Mutational analysis of a minibinder against a plasmid mobilization protein

The target was a plasmid mobilization protein from Agathobaculum, or possibly one domain of it.

Target sequence: MRTREYQVKFYLNRDELSLLKEKLAGSHLSMAEFFRRLLAGAEMKAVPLEVLRDIQKQVRGVGRNVNQIAKLAHISGNVPREALARLAAEQEKIEEQLERLM

Starting binder sequence: MSKEEKEIIESLKEIKKILKEKLKVIKEAIKDPDVDAKELIKKLQKYKKKLDKALAILAKRKAKYFKKIEKEIKQ

Modelled complex:
Amino acid sequence: MRTREYQVKFYLNRDELSLLKEKLAGSHLSMAEFFRRLLAGAEMKAVPLEVLRDIQKQVRGVGRNVNQIAKLAHISGNVPREALARLAAEQEKIEEQLERLM
Amino acid sequence: MSKEEKEIIESLKEIKKILKEKLKVIKEAIKDPDVDAKELIKKLQKYKKKLDKALAILAKRKAKYFKKIEKEIKQ
Repeated sequence: MRTREYQVKFYLNRDELSLLKEKLAGSHLSMAEFFRRLLAGAEMKAVPLEVLRDIQKQVRGVGRNVNQIAKLAHISGNVPREALARLAAEQEKIEEQLERLM
Repeated sequence: MSKEEKEIIESLKEIKKILKEKLKVIKEAIKDPDVDAKELIKKLQKYKKKLDKALAILAKRKAKYFKKIEKEIKQ
């Protein structure tokens, strides 16, 4: 037995079809999945698996930068402010990506 | 939204929260000439542990979501 048992058919005028095409292109979802999310009142946009992988890689990268900062601080005895500034900039880029996803 | 998708979003929100807290610590350290380097490193290492844990959870949730999609395609 199929997970979904019911089919819906309806007609759109030209303007409605154009709007649907535009929204599907921006969502990266199948038509069926897009419709189901509208019914559920979903507030979340689809998150492509490729984008999730990229975020995981970037977050792991800024985590590893702690070891670099620790090494610089140990050698100099001081807070390595230039390295911290670069790390802050990298984190801000990741936070912008997360904001657009949410 | 499916349960699996909600879980992934929850993980992304947690990662965003940890990054925000970490960024605040970094920016304050850049401005403050009296920051103790050893104490700063301890804080950053704590955030790295939190991020690693959140990333591990996200990886598990991503794998579960992928399995669900693969199952739906085969139907």

All structures and outcomes reported here were computed, and none was verified by measurement.

1. With I to M at position 9 and I to Q at position 73, the candidate likely ranked above the starting binder, and it became the parent sequence. In the binder's first helix, I9 had only grazed target V47, whereas the longer, flexible M9 lay against target M102. Position 73, in the second helix, made no lasting contact with either side chain. The mutations were introduced together, so neither could be credited alone.

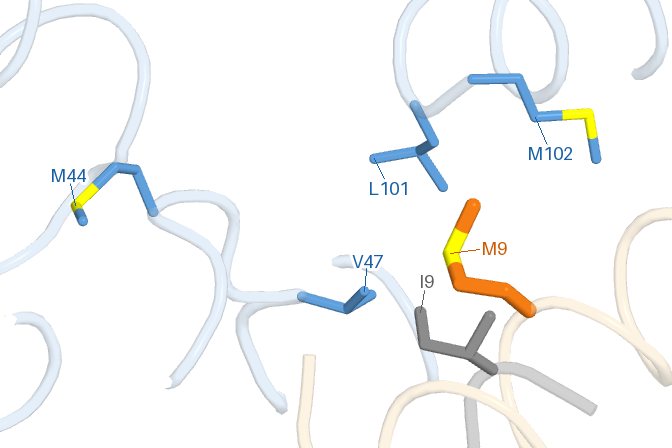
I to M at position 9 near target M44, V47, L101 and M102, with the old side chain gray, the new one orange and target residues blue. Dashes in these pictures mark polar contacts in a single prediction; the discussion ignores those that don't recur across predictions.

2. The candidate bearing L to P at position 51 and F to M at position 66 was predicted to engage the target far less tightly than the parent sequence, which was retained. L51 had rested on target V59, a contact that proline lost, while M66 kept target L49 but released L52. Proline cannot donate a backbone hydrogen bond and may have distorted the second helix, although the smaller nonpolar surface at position 66 could also have contributed.

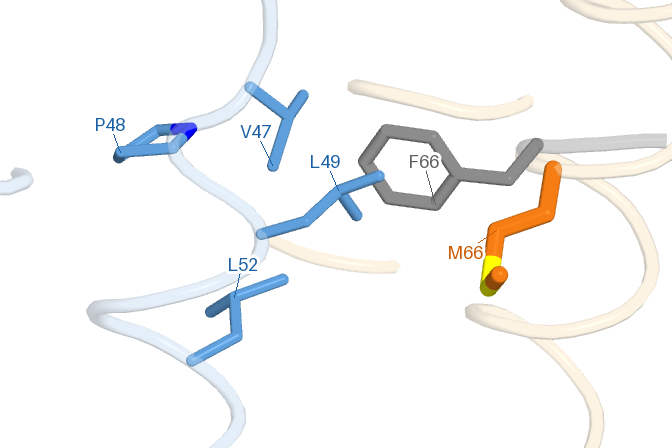
F to M at position 66, with target V47, P48, L49 and L52.

3. Calculations indicated that I to L at position 8 with I to Y at position 30 disfavored complex formation, and both were discarded. L8 kept target L52 and added V47. Y30 preserved the backbone hydrogen bond to target R81, but lay against that residue instead of L84 and A85, and binder D32 lost its own bond to R81. The bulky ring may have fitted poorly at this end of the first helix.

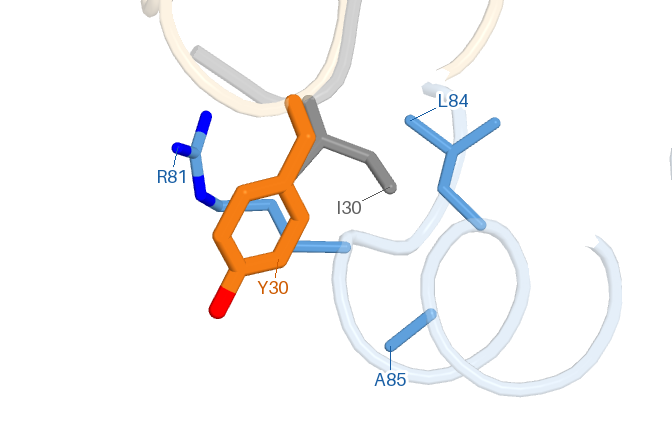
I to Y at position 30, with target R81, L84 and A85.

4. Once the binder acquired K to L at position 16 and A to P at position 37, the modelled complex was more stable, and this candidate became the parent sequence. L16 gave up lysine's salt bridge to target E99 but lay across E95, L98, E99 and M102, while binder K20 took over the bridge. P37 settled against target N78 and V79, which alanine had scarcely reached. Proline is usually accommodated near the start of a helix, as here, and better nonpolar packing at either site may explain the gain.

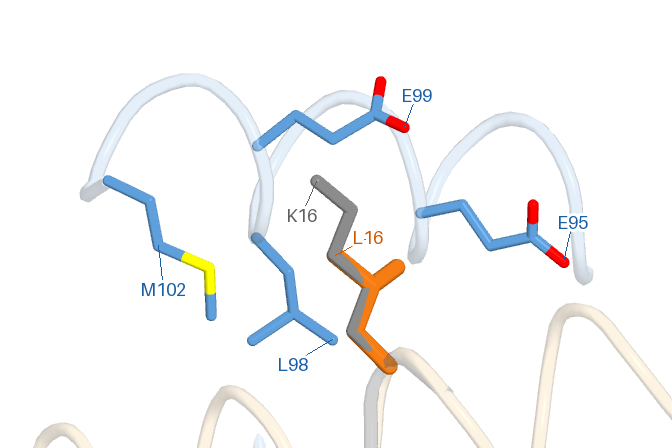
K to L at position 16, with target E95, L98, E99 and M102.

5. The candidate with E to D at position 5 and L to Q at position 19 was predicted to be a much weaker binder than the parent sequence and was set aside. Position 5 remained at the fringe of the interface. L19, midway along the first helix, had been seated against target Q91 and E95; Q19 hydrogen-bonded to Q91 but lost that packing, and binder I15 lost target V59. A polar amide was probably a poor substitute for leucine at so central a site.

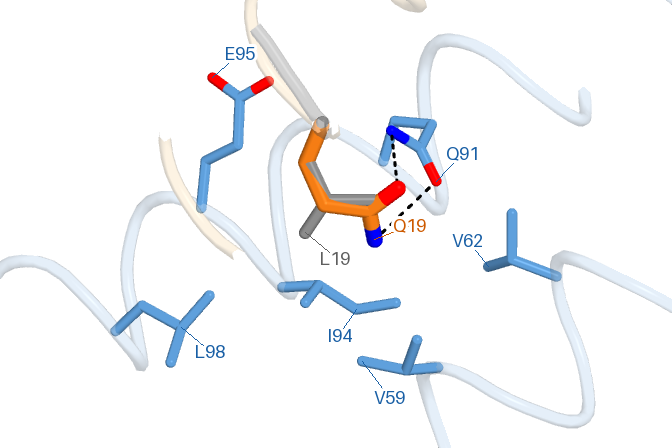
L to Q at position 19, with target V59, V62, Q91, I94, E95 and L98.

6. With I to L at position 30 and A to G at position 59, the candidate likely ranked alongside the parent sequence, which stayed in place. Unlike tyrosine, L30 held target L84 and A85 while also touching R81, consistent with a site suited to medium-sized aliphatic residues. Binder position 59 only brushed target Q56 as either alanine or glycine.

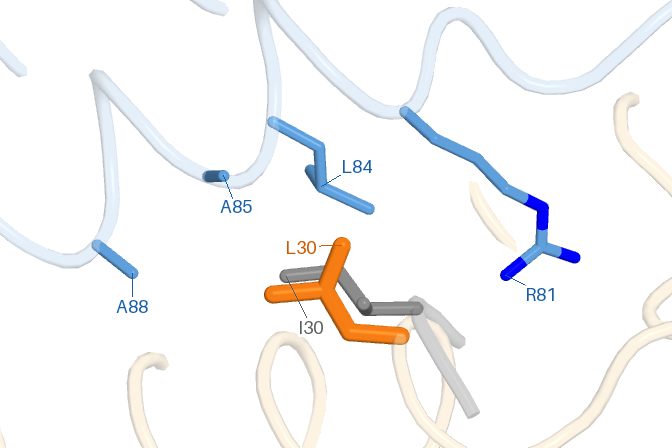
I to L at position 30, with target R81, L84, A85 and A88.

7. The candidate bearing I to S at position 15 and L to M at position 40 was predicted to engage the target far less tightly than the parent sequence and was dropped. I15 had covered target V59, and L40 had met target V79 and L84. The new complex could not be modelled reliably, so its contacts were unknown. Placing a small polar serine against a nonpolar patch was the more drastic change and a plausible, but unisolated, cause.

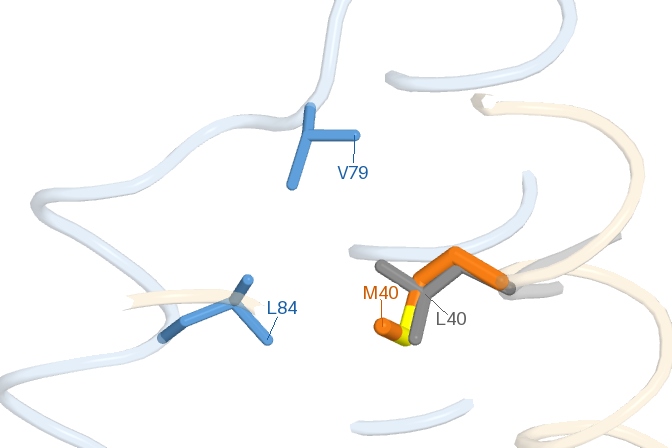
L to M at position 40, with target V79 and L84.

8. Calculations indicated that I to V at position 8 with A to G at position 59 was roughly neutral toward complex formation, and the parent sequence was kept. Valine, one carbon smaller than isoleucine, still reached target L52, and glycine again skimmed target Q56. The first helix thus appeared to tolerate a shorter nonpolar side chain near its start.

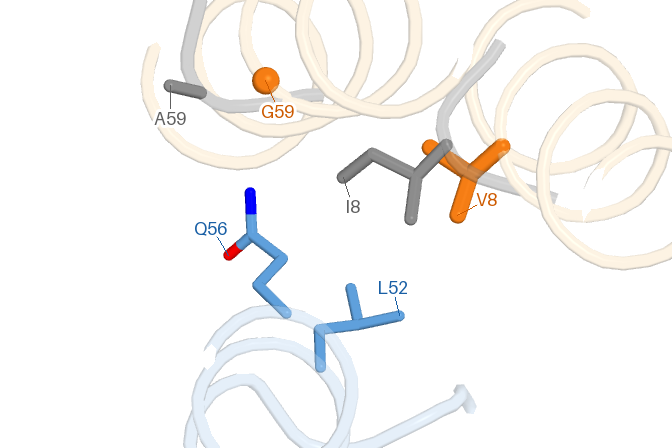
I to V at position 8 and A to G at position 59, with target L52 and Q56.

9. When the binder acquired K to R at position 20 and L to F at position 40, the modelled complex was about as stable as before, and neither mutation was adopted. Arginine conserved the positive charge and the salt bridge to target E99. F40 met target V79 and L84 as leucine had. This tolerance of a larger nonpolar residue pointed, indirectly, to serine 15 as the main liability in candidate 7.

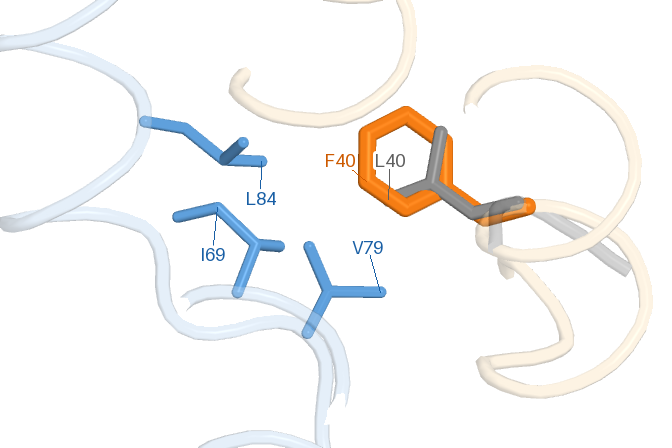
L to F at position 40, with target I69, V79 and L84.

10. The candidate with I to L at position 30 alone was predicted to be about equivalent to the parent sequence, which it did not replace. L30 again kept the backbone hydrogen bond to target R81 and lay against R81, L84 and A85. Binder I26 gained target A88 while binder L40 lost target L84, with no evident net effect.

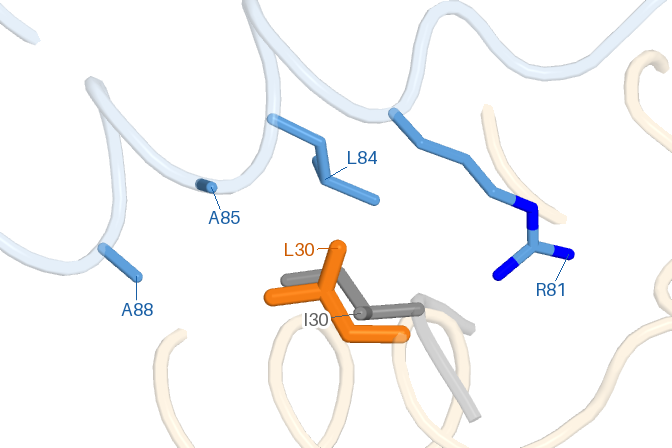
I to L at position 30, with target R81, L84, A85 and A88.

11. With K to Q at position 22, the candidate likely ranked above the parent sequence and succeeded it. Both side chains lay against target Q91, but elsewhere in the first helix binder L12, L19 and I26 picked up target I55, I94 and A88, respectively. Removing a charge near nonpolar surface may have let the helix sit more snugly. As the only mutation, it accounted for the gain.

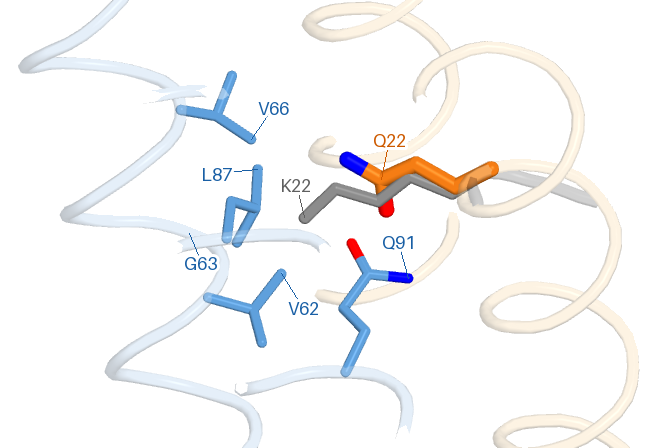
K to Q at position 22, with target V62, G63, V66, L87 and Q91.

12. The candidate bearing M to I at position 9 and K to A at position 74 was predicted to engage the target about as tightly as the parent sequence, which was retained. By this stage M9 only grazed target V47, L101 and M102, and the restored isoleucine was similarly peripheral. Position 74 stayed clear of the target. Methionine therefore seemed dispensable here, and the contacts left the gain in candidate 1 unexplained.

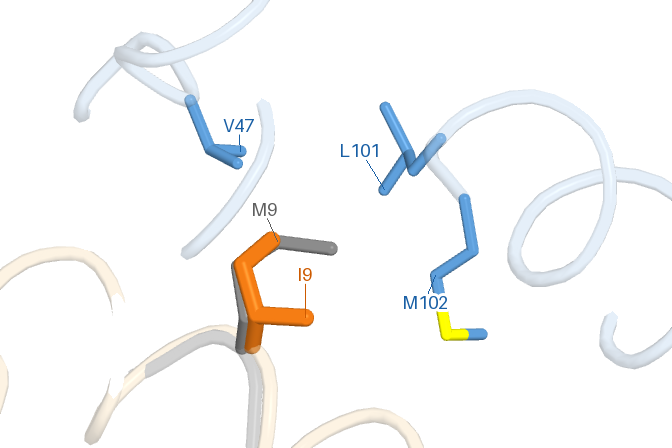
M to I at position 9, with target V47, L101 and M102.

13. Calculations indicated that P to N at position 37 with A to S at position 59 was roughly neutral toward complex formation, so neither was carried forward. N37 kept target V79 and traded proline's contact with N78 for a hydrogen bond to the backbone of G77, in the same target loop. S59 hydrogen-bonded to target Q56. Such bonds replace bonds to water, which may be why they brought no net benefit.

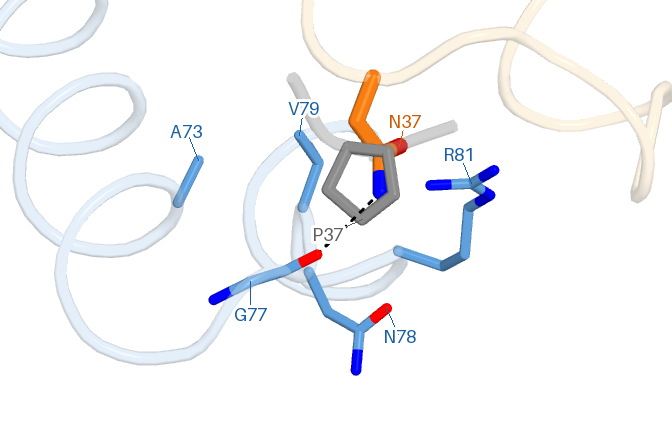
P to N at position 37, with target A73, G77, N78, V79 and R81.

14. When the binder acquired I to L at position 30 and I to V at position 41, the modelled complex was about as stable as before, and the parent sequence stood. L30 reproduced the contacts of isoleucine. In the second helix, I41 had spanned target I69, A70 and A73, whereas the shorter valine reached only A70, suggesting that full coverage of this patch was unnecessary.

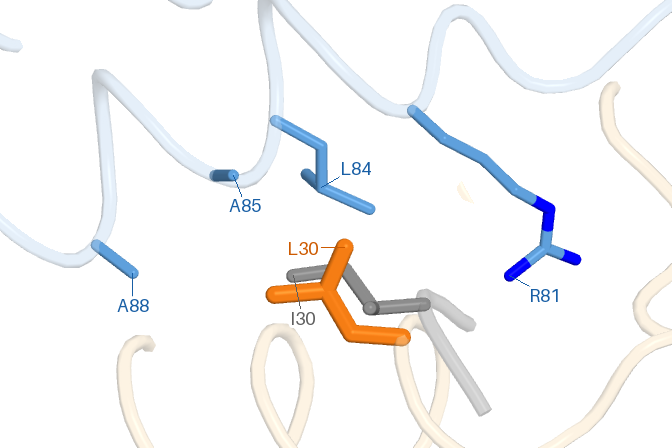
I to L at position 30, with target R81, L84, A85 and A88.

15. The candidate with Q to N at position 22 and L to N at position 55 was predicted to bind about as well as the parent sequence and was not adopted. N22, still uncharged, hydrogen-bonded to target Q91. N55 lost leucine's contact with target R60 but stayed against Q56 and V59 and hydrogen-bonded to Q56, perhaps in compensation. Binder I15 lost target V59 without apparent cost, so that contact alone could not explain candidates 5 and 7.

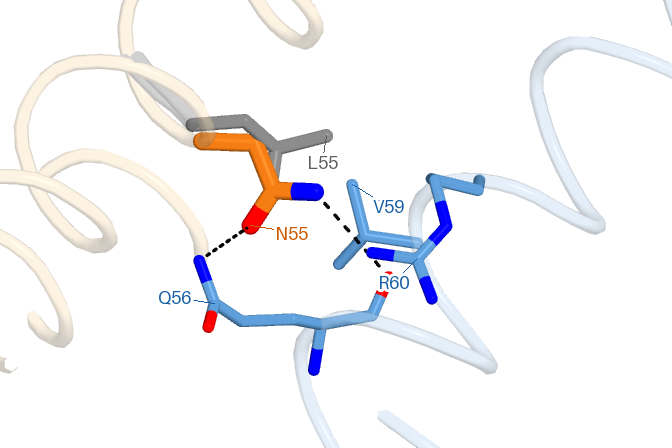
L to N at position 55, with target Q56, V59 and R60.

16. With L to F at position 16 and L to E at position 23, the candidate likely ranked alongside the parent sequence, which was kept. F16 covered the same target surface as leucine. E23 gave up contacts with target A88 and E92 and sat near the like charges of E92 and E95, while binder K20 lost its bridge to target E99. The contacts did not explain the absence of a penalty, although phenylalanine might have offset one.

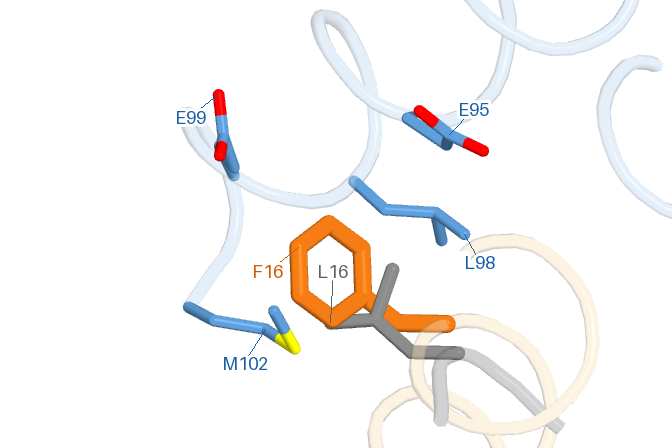
L to F at position 16, with target E95, L98, E99 and M102.

17. The candidate bearing L to S at position 23 was predicted to engage the target about as tightly as the parent sequence and did not displace it. Serine exchanged leucine's packing against target A88 and E92 for hydrogen bonds to Q91 and E95. Together with the glutamate result, this suggested that position 23 did not require a nonpolar side chain.

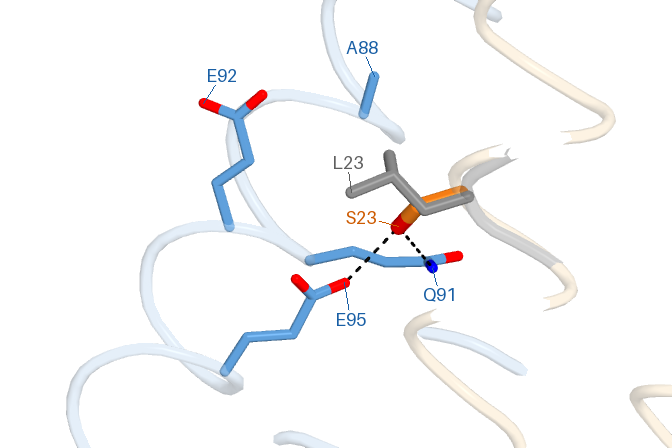
L to S at position 23, with target A88, Q91, E92 and E95.

The best design overall was candidate 11, which carried M9, L16, Q22, P37 and Q73. It was predicted to bind far better than the starting design, with a confidently modelled interface.

Final binder sequence: MSKEEKEIMESLKEILKILKEQLKVIKEAIKDPDVDPKELIKKLQKYKKKLDKALAILAKRKAKYFKKIEKEQKQ

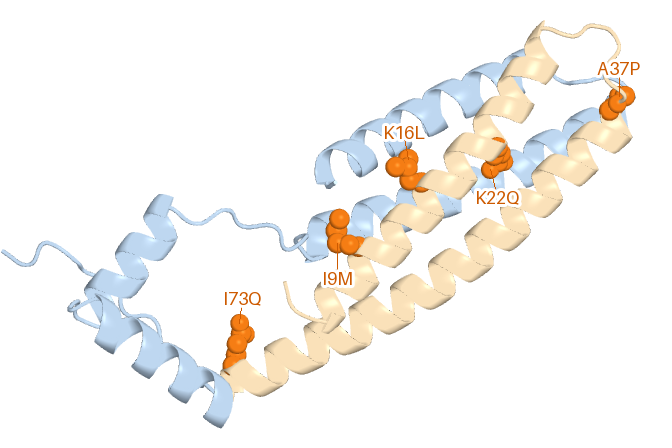
The final complex, with the target pale blue, the binder pale orange and side chains that differ from the start shown as orange spheres.

Taken together, the predictions favored two binder helices presenting largely nonpolar faces. In the first, I8, L12, I15, L19, I26 and I30 covered target L52, I55, V59, L84, L87, I94 and L98. In the second, L40, I41, L44, L51 and F66 followed target V79, I69, V66, V59 and L49. Of these binder residues, L12, I26 and L44 were never mutated, so their roles rested on contacts alone, as did that of the salt bridge from binder K27 to target E92.

The favored pattern was a large nonpolar residue at binder position 16, an uncharged amide at 22, an aliphatic residue at 30, and proline or asparagine at 37. Lysine or arginine at 20 paired with target E99. Valine was tolerated at binder positions 8 and 41, phenylalanine at 40, and polar residues at 23 and 55, where new hydrogen bonds brought no predicted gain. The changes to avoid appeared to be polar residues at 15 or 19, proline within the second helix at 51, and tyrosine at 30, although each was tested only alongside another mutation.